# Mutating a minibinder against DNA ligase

The target is DNA ligase, with this sequence: MTVTIVSVSMKTESGDDYLFTYDRVEGPEEFVELVEKDLGDELAYVYSFDLNVLYSRIEQYEFEDALRNRIAEMEDGE

The starting binder has this sequence: QRARAHFKSLPGMSPREIMNATLAGYFARLEGIPSAEEFVRRNYPNLSESDKRGLARMIEEQLEANEERRRERRRRQ

Predicted structure:
């Protein structure tokens, strides 16, 4: 069983910093859902993030791209 | 969810160091260390007691959140 762990550090325009660690992440889509559940509407104001992806067959850039795309969608939908 | 902790205020640790410490604490718990507080005591002895508790709390909050997600997955199966 593959146990993917994703740790993410995020900075928001409000000056808050967040740190989350998710385990057993099945892929980039689930990762983004988890982050959005934790941040809610604040995700639209994240201007910088760092990821650390472990034990995944999916490349880290795919997780980064998914999160970046979701942030962009939320910014546009405001 | 309680994982919205402010971690940038830990003296002597950069945001990257805090992220790495949180991940290392996670792995230490998987390998048998009994608590995040014990992990912090062993690996970051030079932090103030307040900062040790802050880091341990951040680690514990992440562990609790992931345990809840694991319970949700089992319930759906």
């Amino acid at each position: 069983m593959t146990v993917t762990i994703v740790s993410v550090s995020m900075k928001t325009e409000s000056g808050d910093d967040y740190l989350f660690t998710y385990d057993r992440v099945e892929g980039p889509e689930e990762f983004v859902e988890l982050v959005e559940k934790d941040l809610g509407d604040e995700l639209a104001y994240v201007y910088s993030f760092d990821l650390n992806v472990l034990y995944s067959r999916i490349e880290q850039y795919e997780f980064e791209d998914a999160l970046r795309n979701r942030i962009a969608e939320m910014e546009d939908g405001e | 969810q309680r994982a919205r902790a402010h971690f940038k205020s830990l003296p002597g640790m950069s945001p990257r160091e805090i992220m790495n410490a949180t991940l290392a604490g996670y792995f230490a718990r998987l390998e048998g260390i009994p608590s995040a507080e014990e992990f912090v005591r062993r690996n970051y002895p030079n932090l103030s007691e307040s900062d040790k508790r802050g880091l341990a709390r951040m680690i514990e909050e992440q562990l609790e959140a992931n345990e809840e997600r694991r319970r949700e997955r089992r319930r759906r199966q």

All structures and binding effects described here come from computational prediction, not from laboratory measurement.

## 1. Mutant T22->V

Q: Binder T22 rests against target L19. What does T22->V do?

A: It is predicted to be tolerated, with no real change, so the starting design remains the baseline. Valine replaces a hydroxyl with a methyl, but the modelled complex is too uncertain to show its contacts.

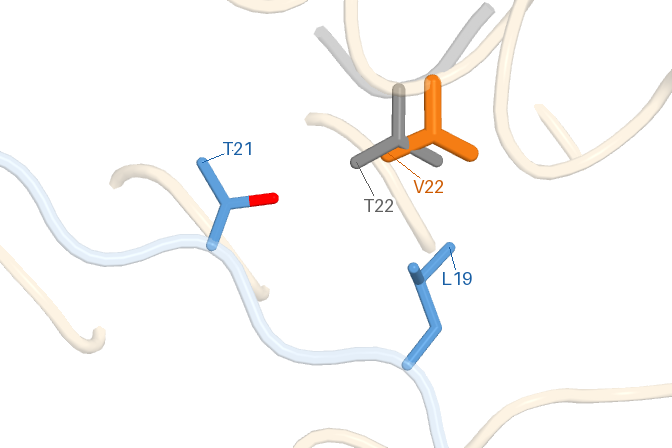
T22->V near target L19 and T21, with the old side chain in gray, the new one in orange and target residues in blue. In every panel, a dashed line is a polar contact in that particular model; the text counts only contacts that most of the models share.

## 2. Mutant F27->L

Q: In the binder's first helix, F27 lies against target I5, L54 and Y55. How does F27->L fare?

A: The mutation is computed to be strongly favorable and joins the baseline. Leucine touches only target L54, while binder L23 gains contact with target S7. A smaller hydrophobic side chain may let the helix settle better against the target's strands.

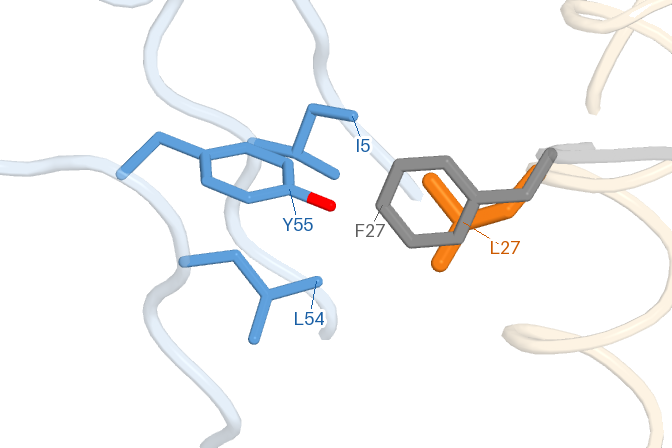
F27->L beside target I5, L54 and Y55.

## 3. Mutant F7->S, Q62->N

Q: Binder F7 touches target D17, while binder Q62 hydrogen-bonds to the backbone of target L19 and T21. What follows from F7->S with Q62->N?

A: The pair is predicted to be severely damaging and is dropped. Serine only grazes the target, and asparagine keeps the backbone bond to T21 but loses the one to L19. Shorter reach at either position could be responsible.

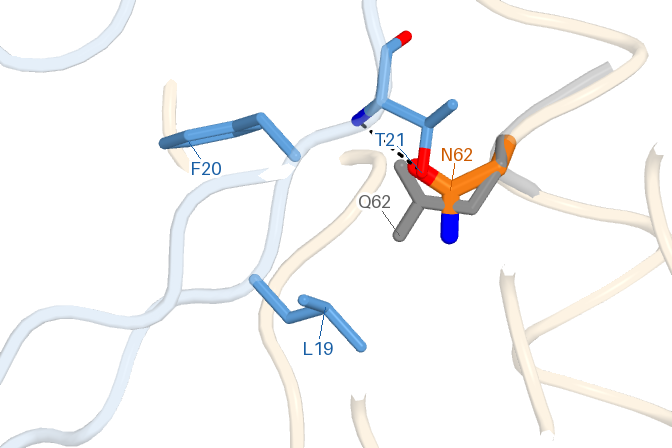
Q62->N beside target L19, F20 and T21.

## 4. Mutant F7->I, P15->R

Q: Binder F7 sits in a loop against target D17, and binder P15, in the first helix, has no stable contact. What about F7->I with P15->R?

A: This mutant is predicted to be advantageous and becomes the baseline. I7 forms a backbone hydrogen bond with target D17 and lies against D17, Y18 and L19. R15 makes salt bridges to target D17 and D50 and hydrogen-bonds to S9. These attractions may outweigh repulsion from nearby target K11, though neither mutation can be credited alone.

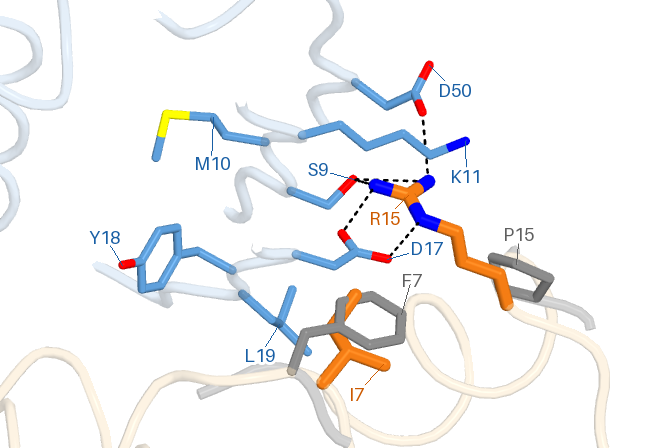
F7->I and P15->R among target S9, K11, D17, Y18, L19 and D50.

## 5. Mutant Y26->R

Q: Binder Y26 covers target T21 and D23 and hydrogen-bonds to D23. What is the effect of Y26->R?

A: It is computed to be highly unfavorable, and the baseline stands. No reliable binding arrangement emerges, so contacts cannot explain the loss. A positive charge near an aspartate is apparently no substitute for tyrosine.

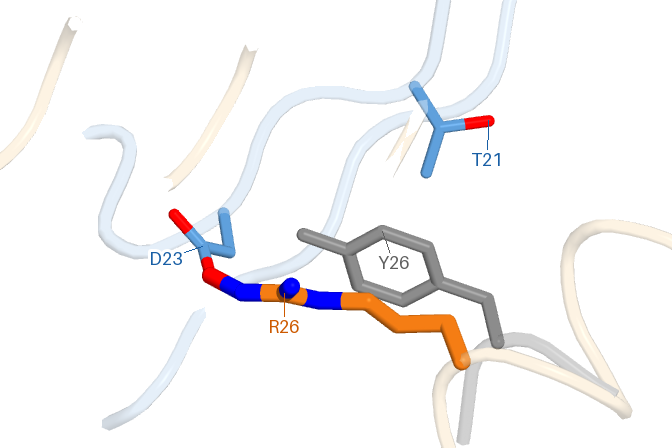
Y26->R near target T21 and D23.

## 6. Mutant T22->F, R69->L

Q: Binder T22 touches target L19. In the binder's third helix, R69 forms a salt bridge with target D38, touches Y22 and bonds to the T21 backbone. How do T22->F and R69->L fare?

A: Together they are predicted to be very damaging, and neither is kept. The binder's placement becomes uncertain. Crowding by phenylalanine and the loss of arginine's polar bonds are both plausible causes.

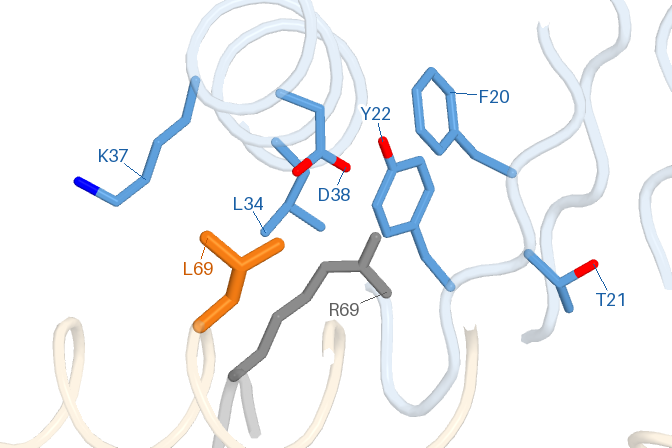
R69->L near target T21, Y22 and D38.

## 7. Mutant Y26->Q

Q: Binder Y26 contacts target T21 and hydrogen-bonds to D23. What happens with Y26->Q?

A: The baseline stays, as the mutation is computed to be strongly unfavorable. Glutamine bonds to target T21 but leaves D23, and binder R69 loses its bond to the T21 backbone. Taken with the arginine result, this suggests that the site prefers a rigid ring carrying a hydroxyl out to D23.

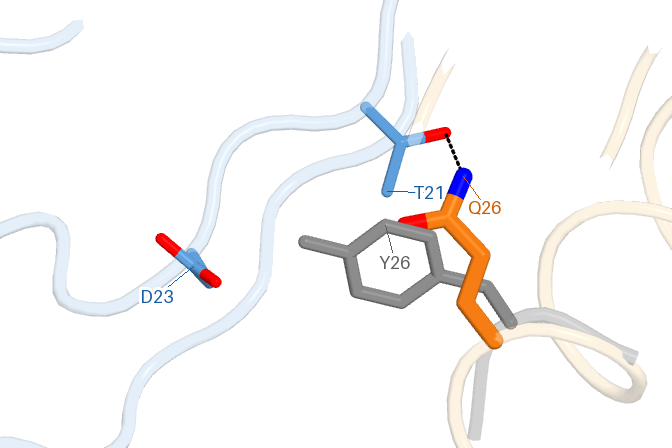
Y26->Q beside target T21 and D23.

## 8. Mutant T22->V, R76->Q

Q: Binder T22 touches target L19, and binder R76 lies near the like charge of target K37. What comes of T22->V with R76->Q?

A: The pair is computed to be favorable, and both enter the baseline. V22 stays against target L19, Q76 has no lasting contact, and binder R2 and R4 gain bonds to target D38. Nonpolar packing and reduced repulsion may both help. T22->V alone is neutral in mutant 1, but that background differs, so the credit remains unassigned.

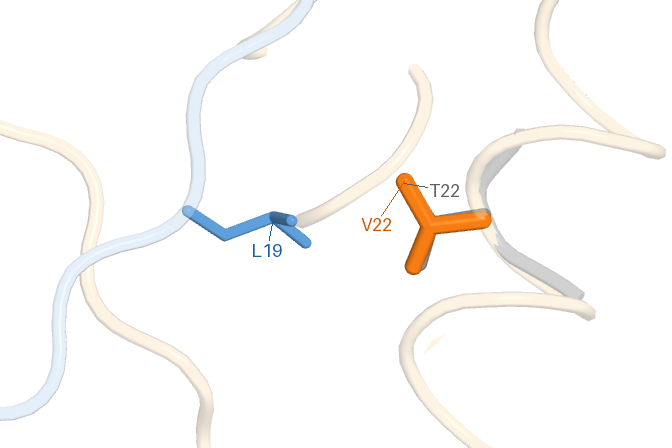
T22->V beside target L19.

## 9. Mutant Q62->I

Q: From the third helix, binder Q62 bonds to the backbone of target L19 and T21 and to the T21 side chain. What does Q62->I do?

A: It is predicted to be severely damaging and is discarded. Isoleucine touches only target T21, and its side chain cannot hydrogen-bond. The exposed backbone of this strand probably needs an amide's donor and acceptor.

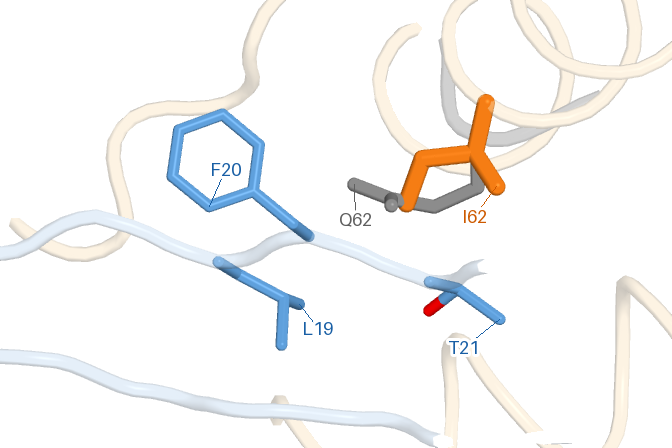
Q62->I beside target L19, F20 and T21.

## 10. Mutant M19->N

Q: Binder M19, in the first helix, spreads over target S7, V8, S9, D50 and L51. How does M19->N compare?

A: Asparagine is computed to be highly unfavorable, so methionine stays. The new side chain bonds to target S7 and touches S9 and L19, but misses V8, D50 and L51. A hydrogen bond seems a poor exchange for packing across neighboring strands.

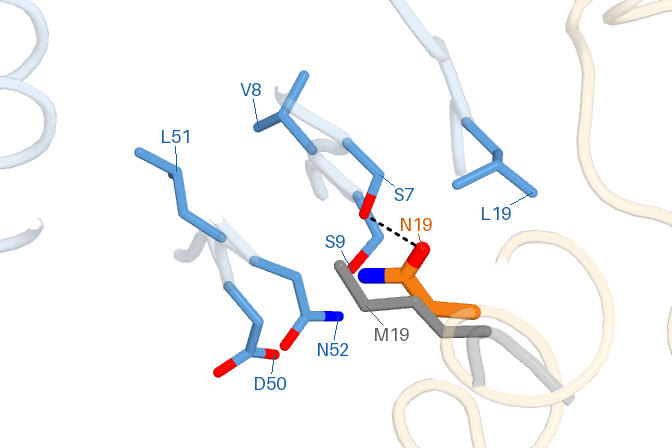
M19->N among target S7, V8, S9, L19, D50 and L51.

## 11. Mutant R4->H, N66->K

Q: Binder R4 pairs with target E42 and bonds to the backbone of D38 and L39, while binder N66 bonds to the target T21 backbone. What about R4->H with N66->K?

A: The combination is predicted to be tolerated without gain, leaving the baseline unchanged. H4 makes no stable contact, and K66 forms a salt bridge with target D23. That bridge may offset the lost bonds.

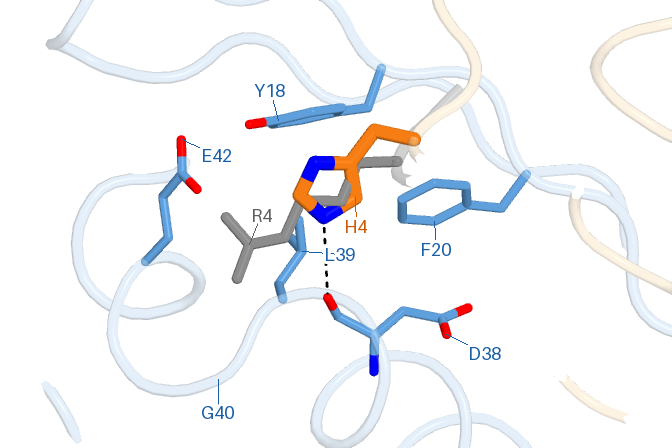
R4->H near target Y18, D38, L39 and E42.

## 12. Mutant M19->L

Q: Binder M19 spans target S7, V8, S9, D50 and L51. What is the effect of M19->L?

A: It is computed to be unfavorable and is not kept. Leucine reaches only target S9 and L19. Hydrophobicity alone appears insufficient, since leucine, like asparagine, is shorter than methionine and branched.

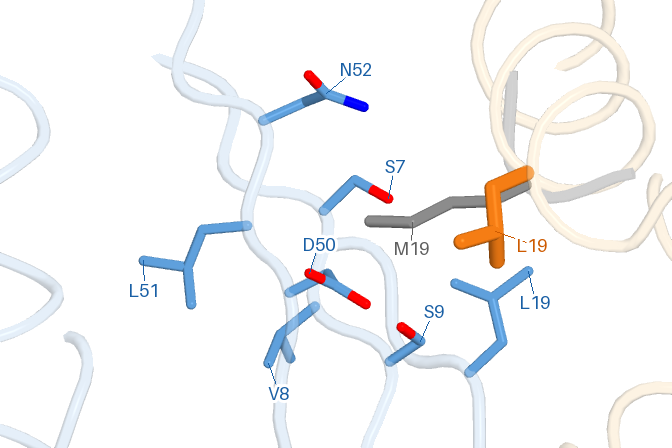
M19->L among target S7, V8, S9, L19, D50 and L51.

## 13. Mutant R15->G, L27->F

Q: Binder R15 pairs with target D17 and D50, and binder L27 touches target L54. What follows from R15->G with L27->F?

A: This mutant is predicted to be very damaging, and the baseline holds. Glycine loses the salt bridges and only brushes target S9, while phenylalanine rests on Y55. Both may contribute, as L27->F also reverses the mutation from mutant 2.

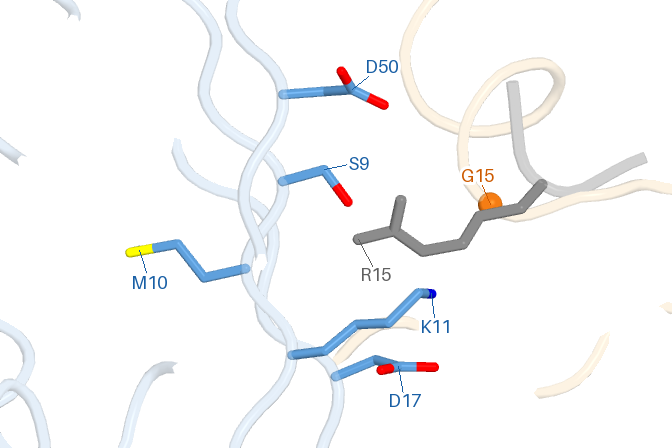
R15->G near target S9, K11, D17 and D50.

## 14. Mutant R15->P, N66->Q

Q: Binder R15 bridges target D17 and D50, and binder N66 bonds to the target T21 backbone. How do R15->P and N66->Q fare?

A: They are computed to be strongly unfavorable together and are dropped. Proline just grazes target K11, while Q66 bonds to the backbone of both T21 and D23. The lost salt bridges plausibly outweigh the added contacts, although the effects are not separated.

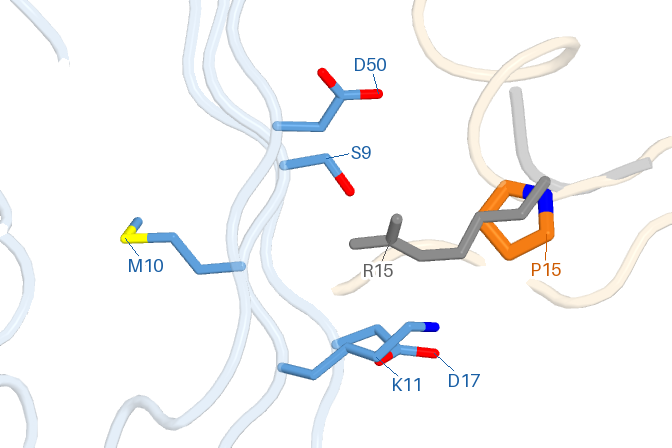
R15->P near target S9, K11, D17 and D50.

## 15. Mutant I7->F

Q: Binder I7 touches target D17 and L19 and shares a backbone hydrogen bond with D17. What happens with I7->F?

A: Phenylalanine is predicted to be advantageous and enters the baseline. It keeps those contacts and adds target Y18, though binder H6 lets go of target D16. The broad ring probably covers this strand better, which hints that the gain in mutant 4 owes more to R15.

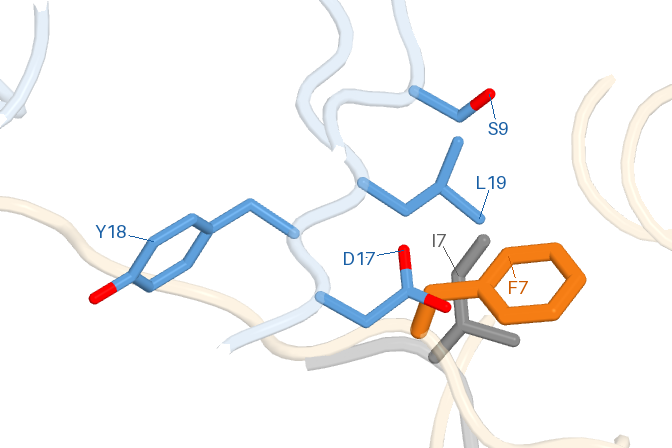
I7->F beside target S9, D17, Y18 and L19.

## 16. Mutant M19->K

Q: Binder M19 now lies against target V8, S9, L19, D50 and L51. What does M19->K do?

A: The mutation is predicted to be damaging, so methionine remains. Lysine bonds to target S7 and N52 and pairs with D50, but misses L51. Binder R15 meanwhile loses its bonds to target S9 and D50, suggesting that the positive side chains compete for the same aspartate.

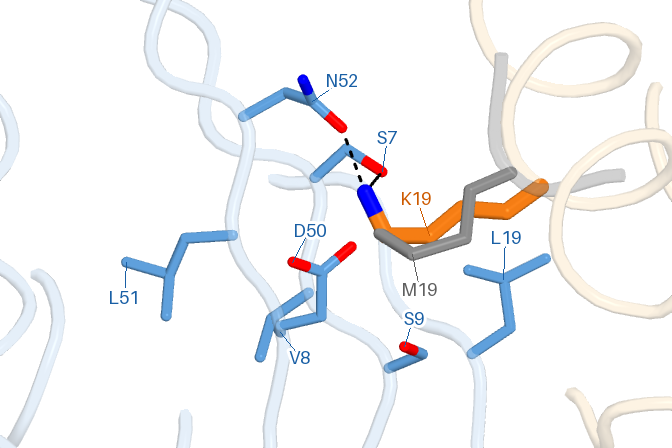
M19->K among target S7, S9, D50, L51 and N52.

## 17. Mutant H6->Y, R15->A

Q: Binder H6 touches target Y18, and binder R15 bonds to target S9, D17 and D50. What comes of H6->Y with R15->A?

A: The pair is computed to be highly unfavorable and is set aside. Y6 contacts target D16 and Y18, but A15 has no lasting partner. Loss of arginine is the likelier cause, as in mutants 13 and 14, though it is not isolated.

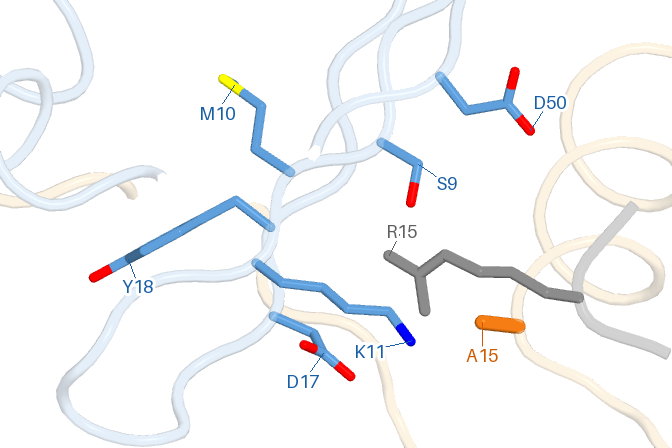
R15->A near target S9, K11, D17 and D50.

## 18. Mutant R15->P, Y26->L

Q: Binder R15 pairs with target D17 and D50, while binder Y26 touches target T21 and bonds to D23. What about R15->P with Y26->L?

A: Neither is kept, as the combination is predicted to be severely damaging. The modelled complex is too unreliable to read contacts from. Neither new side chain can form the old polar bonds, which may explain the loss.

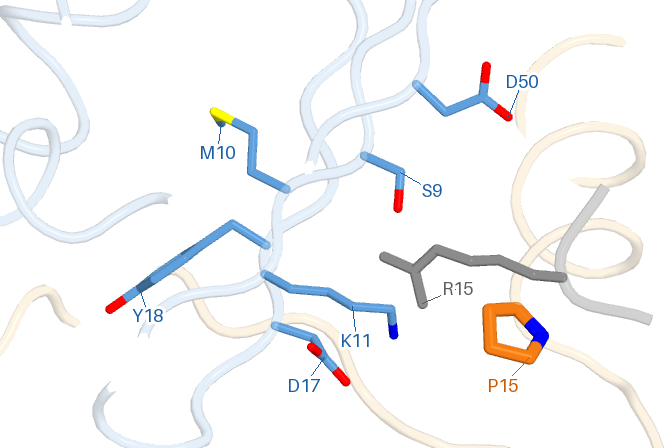
R15->P near target S9, K11, D17, Y18 and D50.

## 19. Mutant R2->G, E72->L

Q: Binder R2 rests on target D38, and binder E72 only skims target K37. How do R2->G and E72->L compare?

A: They are predicted to be tolerated, with essentially no change, and the baseline stays. G2 brushes target K37 and D38, and L72 has no stable contact. Both positions appear peripheral.

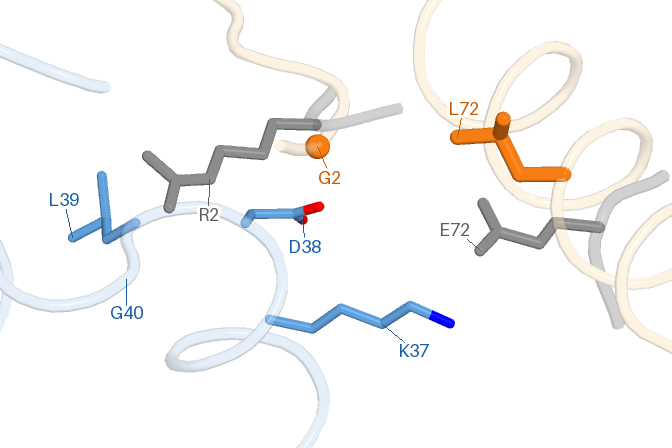
R2->G and E72->L near target K37, D38, L39 and G40.

## What the predictions favor

The best design carries P15->R, T22->V, F27->L and R76->Q, and is computed to be far more favorable than the start, with a confidently modelled interface.

Its sequence is: QRARAHFKSLPGMSRREIMNAVLAGYLARLEGIPSAEEFVRRNYPNLSESDKRGLARMIEEQLEANEERRRERRRQQ

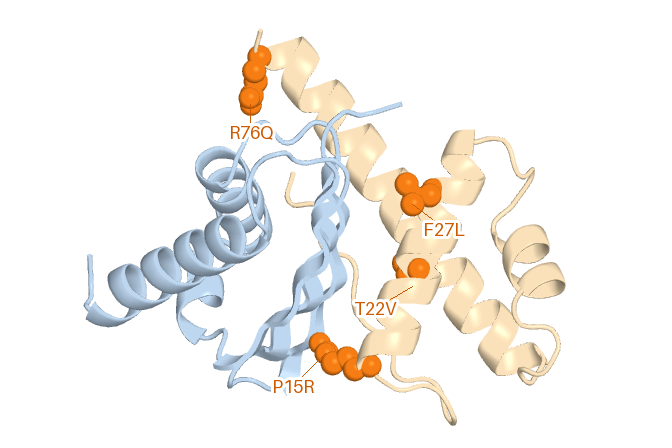
The whole final complex, with the target in pale blue, the binder in pale orange and side chains that differ from the start as orange spheres.

The predictions favor a binder that follows the target strand from D17 to D23 with both packing and hydrogen bonds. On the binder, that means an aromatic ring at position 7, tyrosine at 26 to reach target D23, and glutamine at 62 to bond with the backbone of target L19 and T21. Binder position 19 prefers long, unbranched, uncharged methionine, while the more compact valine and leucine suit 22 and 27.

Binder arginines meet the surrounding acids: R15 pairs with target D17 and D50, R69 with D38, R70 with D23 and R4 with E42. The case is strongest for R15, although it is only ever changed alongside another residue.

The predictions argue against shortening Q62 or making it nonpolar, replacing Y26 with a flexible polar residue, placing phenylalanine at 27, or putting a shorter or positive side chain at 19. Every mutant that removes R15 is computed to be strongly unfavorable, as is the pairing of a bulky residue at 22 with the loss of R69.